# Mutating a minibinder against a sigma-70 family sigma factor

The target is a sigma-70 family RNA polymerase sigma factor from Bacillota.

Target sequence: MIEIKEVKEEDVLNIKENHVLSCFTDYLYHKHASDLIQEELVNIAAELSSGSTSTGIIRVSKDSKGGVSPWENELLTREHELIQVQDKHEEAMEVVHGWLANIRNADHKNIIMEYLINNRCENAEGAAEKCCTSSGNVCKVSKRIITNIARRLK

Starting binder sequence: SIAEILIRMYKLGYDLYQVGKKKYYAKFDEYEKYKKEGDEEGAEKAEEAMKEIAEENLAEAERRNQQ

The two are predicted to dock like this:
């Protein structure tokens, strides 16, 4: 009995397919996380503007070069950290956007969006109904597209 | 806040390893449904539940990081 590298290559493709699937099914999580972070960034920007307006006359005399208060520095640090996290979520979303842009058949793109993104691979019948096709076709198209993307991954 | 939890999970390296994300997604779906229905009370309760789940996920991520 000999174990050979061809079994390993099939395992590698399956790992890549699972990764591609997870990118699609995680898309709405990344979007939700990005939206939550954006909401907080808006709040931080508002607080920085309000703080500078409400205290600016009396406490503006501090050095302007490094002249942020400790609370302003804390807000700016949190803002920086939030942007870093948001960038990672948006980076993950952009990968999916790139794959969707390469799907030239509009019916197939709609299947991917409804089944893999909106339903997170959990309701082929519902996606089929929305796409005016069979659940068998939804699964077949989705699997073919995932495999094609996975084969092109490095 | 959930944003702060996201920062802490990111610093632990778990952004790509969402501990307990299935439970979080299920509650997120409820939140979206209530928002669509205009049920603000239901949406608020679902959002609070999502925060609690995120805190549980963070605690589990912290435990795994120490292994």
């Amino acid at each position: 009995m000999i174990e050979i590298k061809e079994v390993k290559e099939e395992d590698v493709l399956n790992i890549k397919e699972n990764h591609v699937l997870s990118c699609f099914t995680d898309y709405l999580y990344h979007k939700h996380a990005s939206d939550l972070i954006q909401e907080e960034l808006v709040n931080i920007a508002a607080e920085l503007s309000s703080g500078s307006t409400s205290t600016g006359i009396i406490r503006v005399s501090k050095d302007s070069k490094g002249g942020v208060s400790p609370w302003e520095n804390e807000l700016l640090t949190r803002e920086h950290e939030l942007i870093q996290v948001q960038d990672k979520h948006e980076e993950a979303m952009e990968v999916v956007h790139g794959w969707l842009a390469n799907i030239r058949n509009a019916d197939h793109k709609n299947i991917i969006m409804e089944y893999l993104i909106n339903n997170r691979c959990e309701n082929a019948e519902g996606a089929a109904e929305k796409c005016c096709t069979s659940s068998g076709n939804v699964c077949k198209v989705s699997k073919r597209i995932i495999t094609n993307i996975a084969r092109r991954l490095k | 806040s959930i944003a702060e939890i996201l920062i802490r999970m990111y610093k632990l390296g778990y952004d790509l390893y969402q501990v307990g994300k299935k439970k979080y997604y299920a509650k997120f779906d409820e939140y979206e449904k209530y928002k669509k229905e205009g049920d603000e009370e239901g949406a608020e309760k679902a959002e609070e539940a999502m925060k609690e789940i995120a805190e549980e996920n963070l605690a589990e991520a912290e435990r795994r990081n120490q292994q």

All structures and effects on binding described here are computational predictions, not measurements.

## 1. Leu6 to Tyr and Tyr25 to Asn

Leu6, in the binder's first helix, rests against target Ala33 and Ile37. Tyr25, in its second, hydrogen-bonds to target Asp26 and touches Tyr29 and Arg120. The candidate is a poorer predicted binder, so the starting sequence remains the working design. Its new contacts are uncertain, and either mutation could be responsible.

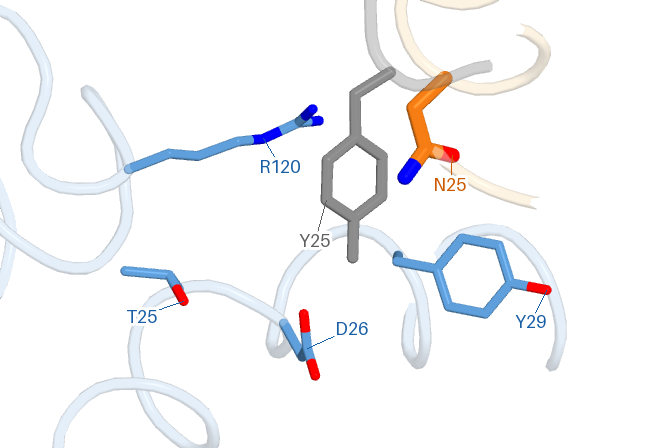
Binder Tyr25 to Asn, with the old side chain gray, the new one orange, and target Thr25, Asp26, Tyr29 and Arg120 blue. Each close-up shows one of several predicted models, with close polar atoms joined by dashes; some don't hold up in repeat predictions, and the text doesn't count them.

## 2. Gln18 to Leu

Gln18 sits in a binder loop without lasting target contact. The calculation rates leucine about equal, and glutamine stays. Leucine cannot be placed reliably, but added hydrophobicity seems to offer little here.

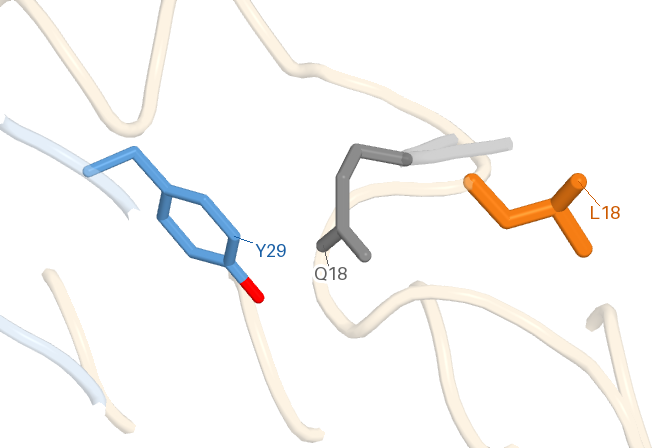
Binder Gln18 to Leu, with target Tyr29.

## 3. Asp15 to Glu

Binder Asp15, in the same loop, only grazes target His89. This candidate underperforms in silico. The charge is unchanged, so length may matter, but such a faint contact does not explain the loss.

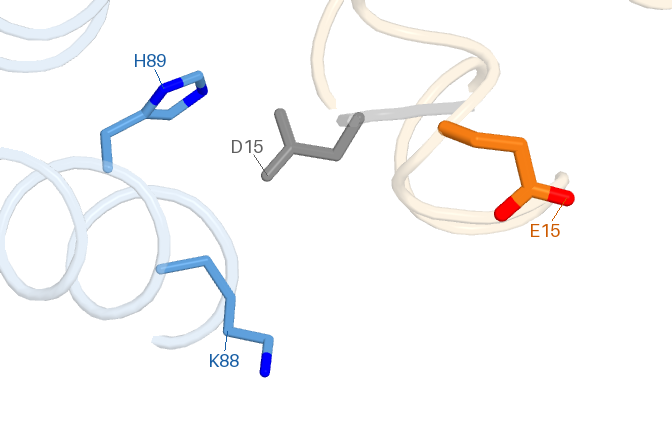
Binder Asp15 to Glu, overlaid on the earlier pose, with target Lys88 and His89.

## 4. Lys21 to Ser

Lys21, in the binder's second helix, forms a salt bridge with target Asp26. Predicted binding is essentially unchanged, and lysine is retained. Serine cannot supply the charge, which suggests that the bridge contributes little.

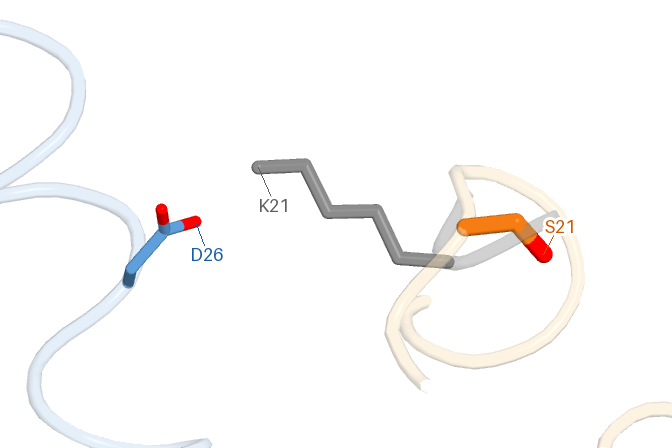
Binder Lys21 to Ser, with target Asp26.

## 5. Met50 to His

From the binder's third helix, Met50 brushes target His32. The calculation disfavors histidine and leaves its position unclear. A polar ring might disturb the binder's own packing, though the contacts do not establish this.

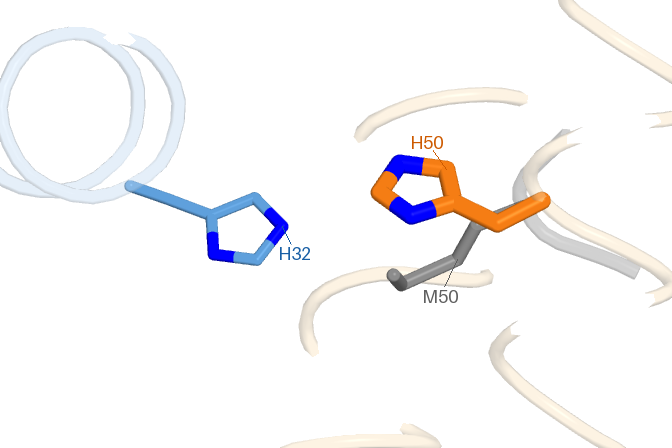
Binder Met50 to His, with target His32.

## 6. Tyr24 to Ser

Tyr24, in the binder's second helix, lies against target Tyr29 and His32 and hydrogen-bonds to the latter. Serine makes a poorer predicted binder. No dependable arrangement emerges, but its hydroxyl probably falls short of where tyrosine's reaches, and the ring's packing surface is gone.

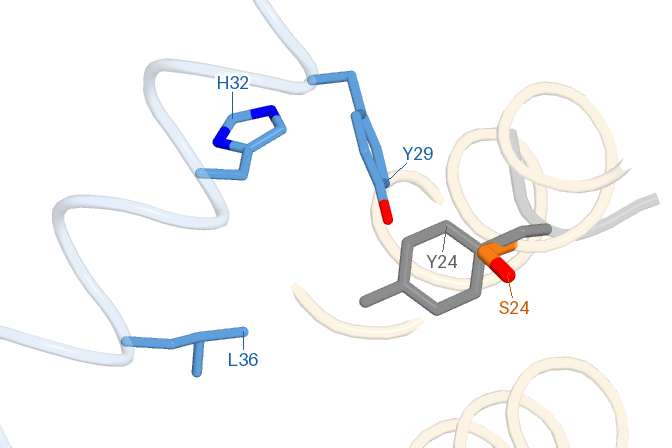
Binder Tyr24 to Ser, with target Tyr29, His32 and Leu36.

## 7. Tyr24 to His

Here histidine replaces the same binder tyrosine beside target Tyr29 and His32. It too underperforms the working design in silico. Its contacts are unresolved, but a smaller, more polar ring apparently cannot stand in for tyrosine.

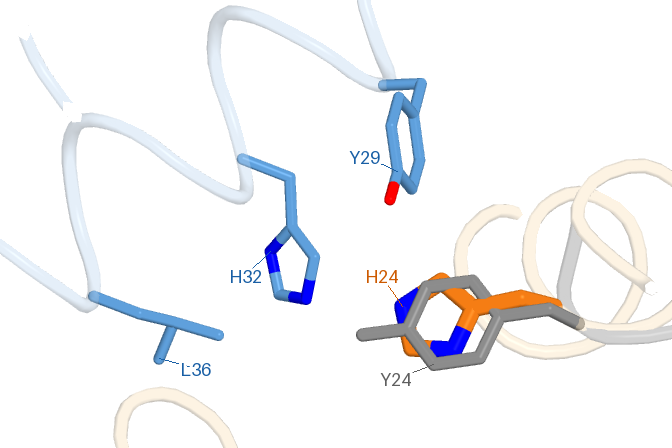
Binder Tyr24 to His, with target Tyr29, His32 and Leu36.

## 8. Tyr25 to Lys

Binder Tyr25 meets target Asp26, Tyr29 and Arg120. Lysine is disfavored by the calculation. Although it could in principle pair with Asp26, it lacks, like asparagine, the broad ring that probably suits this patch.

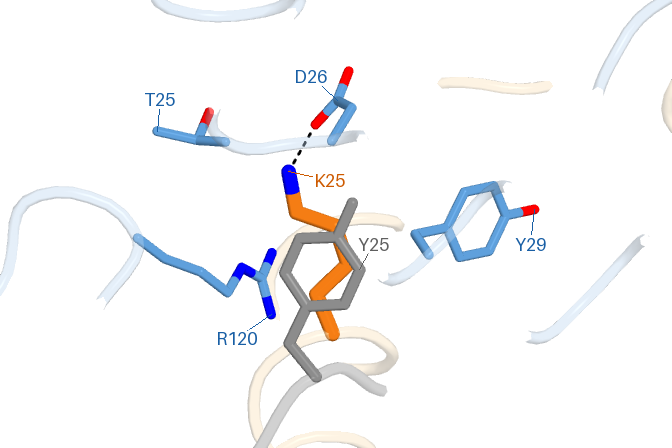
Binder Tyr25 to Lys, with target Asp26, Tyr29 and Arg120.

## 9. Tyr10 to Leu

Tyr10, in the binder's first helix, leans on target Val85 and Lys88. The result is a poorer predicted binder with no well-defined placement. Leucine may be too short to cover the same surface.

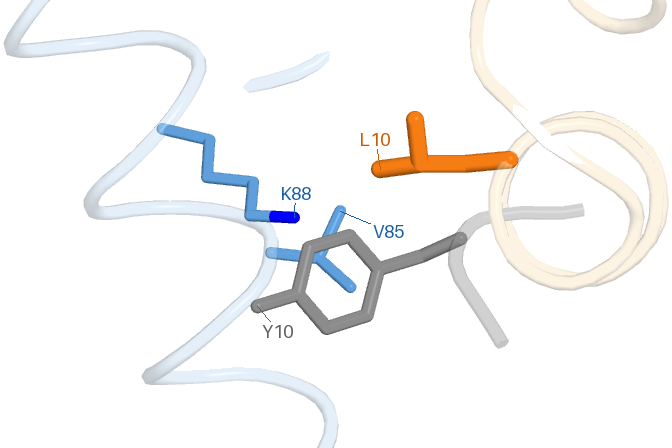
Binder Tyr10 to Leu, with target Val85 and Lys88.

## 10. Tyr24 to Arg and Met50 to His

Binder Tyr24 engages target Tyr29 and His32, while binder Met50 skims His32. Together the mutations underperform in silico. The new contacts are unknown, and since histidine at position 50 is disfavored alone, arginine's share cannot be separated.

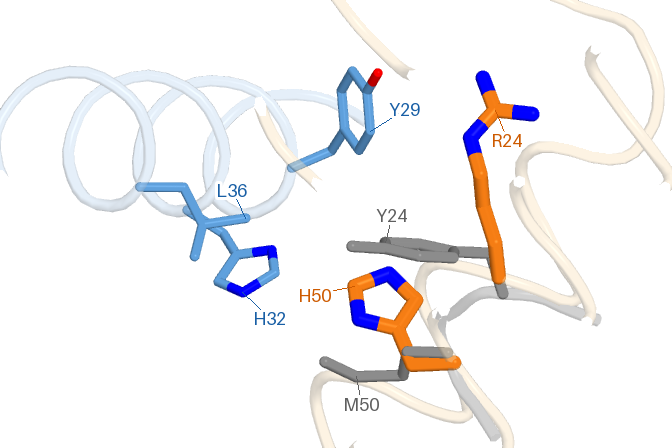
Binder Tyr24 to Arg and Met50 to His, overlaid on the earlier pose, with target Tyr29, His32 and Leu36.

## 11. Leu6 to Phe and Lys11 to Glu

In the binder's first helix, Leu6 touches target Ala33 and Ile37, and Lys11 forms a salt bridge with target Glu81. The calculation disfavors the pair. Glutamate may repel Glu81, and phenylalanine, like tyrosine earlier, may be too bulky, but neither effect is isolated.

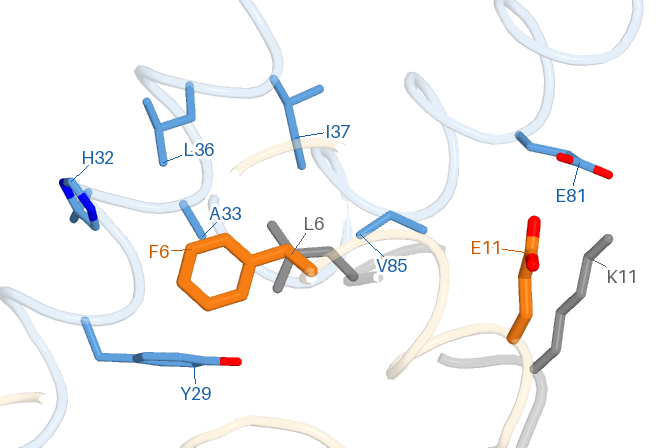
Binder Leu6 to Phe and Lys11 to Glu, with target residues including Ala33, Ile37 and Glu81.

## 12. Ile7 to Met

Ile7, in the binder's first helix, nestles against target Glu81 and Leu82. This candidate is a better predicted binder and becomes the working design. Methionine keeps those contacts and adds target Arg78, while binder Ala3 gains contact with target Ile37. A longer, unbranched chain probably follows this surface more closely.

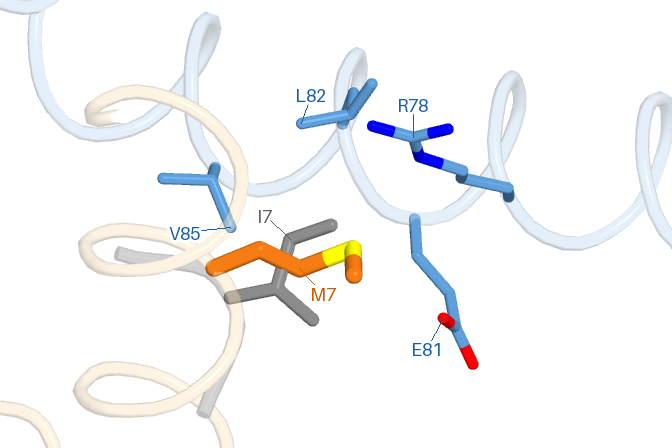
Binder Ile7 to Met, with target Arg78, Glu81, Leu82 and Val85.

## 13. Gln18 to Asn and Phe28 to Leu

The binder's loop residue Gln18 now lightly touches target Asp26, and Phe28, in its second helix, rests on target His32. The combination underperforms in silico, with uncertain contacts. Branched leucine may fit poorly, but the shortened loop residue could also contribute.

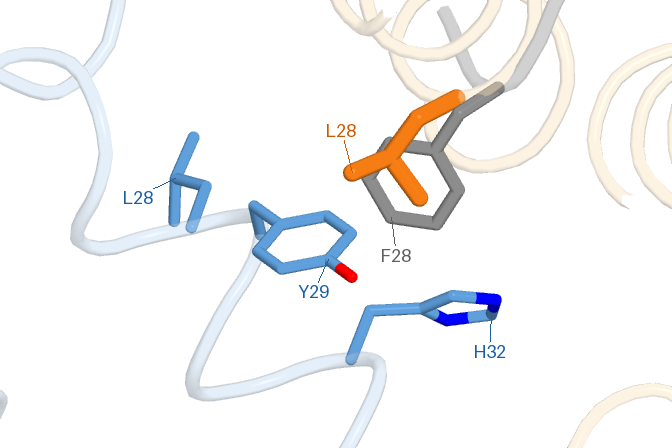
Binder Phe28 to Leu, with target Leu28, Tyr29 and His32.

## 14. Met7 to Trp

Binder Met7 spans target Arg78, Glu81 and Leu82. Tryptophan is disfavored by the calculation, so methionine stays. The ring has no reliable placement, and its rigid bulk may not suit a site that accepts a flexible chain.

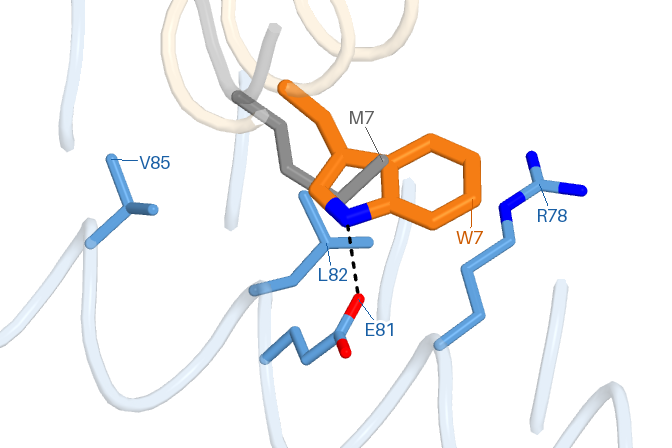
Binder Met7 to Trp, with target Arg78, Glu81, Leu82 and Val85.

## 15. Phe28 to Met

Binder Phe28 contacts only His32 on the target. Methionine yields a far better predicted binder and is carried forward. It reaches target Leu28 and Tyr29 as well as His32, plausibly because it bends where a ring cannot. Binder Tyr31 also gains contact with His32, while binder Tyr24 loses its packing and hydrogen bond there, so that bond appears dispensable.

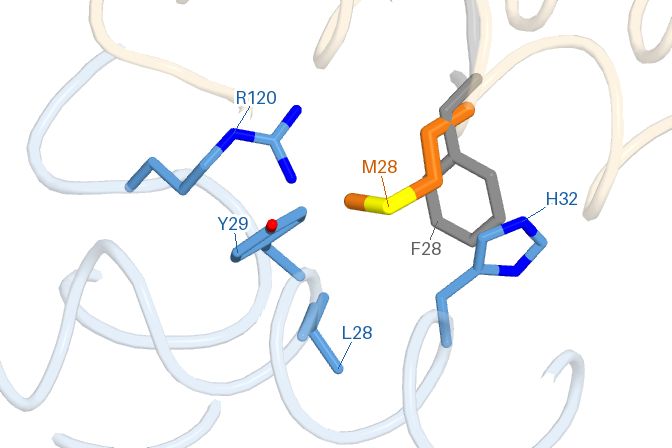
Binder Phe28 to Met, with target Leu28, Tyr29, His32 and Arg120.

## 16. Ala3 to Asp

Ala3, early in the binder's first helix, sits against target Ile37 and Glu40. The calculation strongly disfavors aspartate. Its contacts are undetermined, but a carboxylate would probably be ill at ease between a hydrophobic side chain and another acid.

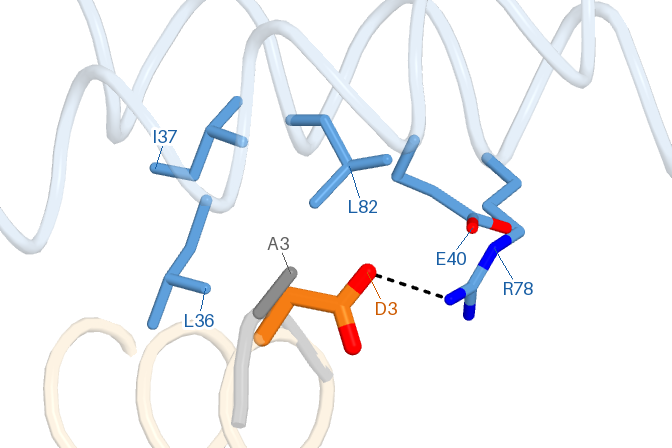
Binder Ala3 to Asp, with target residues including Ile37 and Glu40.

## 17. Lys21 to Tyr and Met28 to Glu

Binder Lys21 pairs with target Asp26, and binder Met28 touches target Leu28, Tyr29 and His32. This candidate is a far poorer predicted binder, without a trustworthy pose. Serine is tolerated at position 21, so the lost salt bridge alone is an unlikely cause. Tyrosine's bulk, or its combination with the new acid, may be responsible.

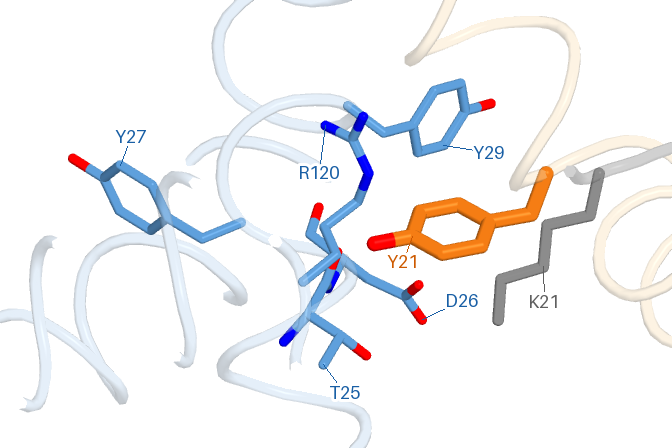
Binder Lys21 to Tyr, overlaid on the earlier pose, with target residues including Asp26, Tyr29 and Arg120.

## 18. Met7 to Arg and Met28 to Glu

In the working design, Met7 now touches target Glu81, Leu82 and Val85, and Met28 lies against target Leu28, Tyr29 and His32. The candidate outperforms it in silico, and both mutations are kept.

Arg7 forms a salt bridge with target Glu81 and runs along Leu82 and Arg78, despite the latter's like charge. Glu28 touches target Tyr29, hydrogen-bonds to His32 and forms a salt bridge with Arg120. Elsewhere, binder Tyr10 reaches target Gln84, binder Asp15 meets and hydrogen-bonds to target Tyr29, and binder Met50 leaves His32. The new charge pairs may explain the gain, but neither mutation can be credited alone.

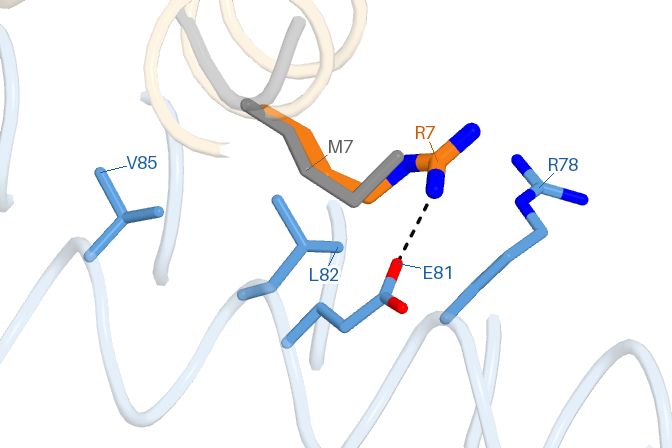
Binder Met7 to Arg, with target Arg78, Glu81, Leu82 and Val85.

## What this target wants from a binder

Candidate 18 is the best overall, a far better predicted binder than the start, from which it differs by Ile7 to Arg and Phe28 to Glu.

Final binder sequence: SIAEILRRMYKLGYDLYQVGKKKYYAKEDEYEKYKKEGDEEGAEKAEEAMKEIAEENLAEAERRNQQ

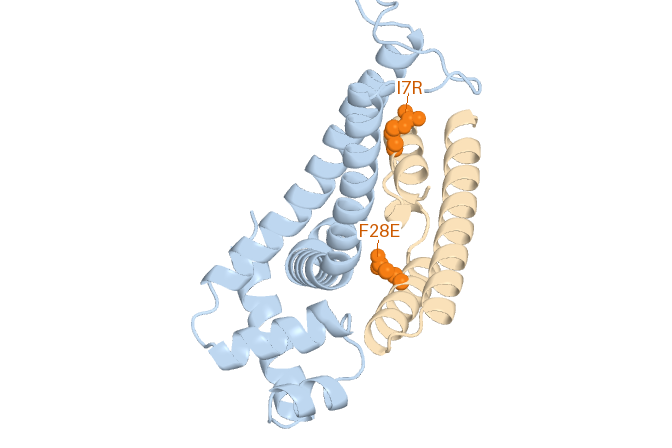
The final complex, with the target pale blue, the binder pale orange and the changed side chains, Arg7 and Glu28, as orange spheres.

On the binder's first helix, the predictions favor a long, flexible chain at position 7, facing target Arg78, Glu81 and Leu82. They support keeping small Ala3 against target Ile37 and Glu40, and aromatic Tyr10 against target Val85. Leu6 and Lys11 also seem worth keeping, though that evidence comes from paired mutations.

On the second helix, they favor tyrosines at positions 24 and 25 around target Tyr29. Position 28, beside target His32, does best with methionine, or with glutamate when Arg7 accompanies it. In the final model, binder Glu4, Lys21 and Asp29 add salt bridges to target Arg78, Asp26 and Arg120 respectively, although serine can replace Lys21.

The predictions argue against aspartate at binder position 3, tryptophan at 7, and giving up the tyrosines at 10, 24 and 25. Even marginal contacts deserve care, since glutamate at 15 and histidine at 50 are both disfavored.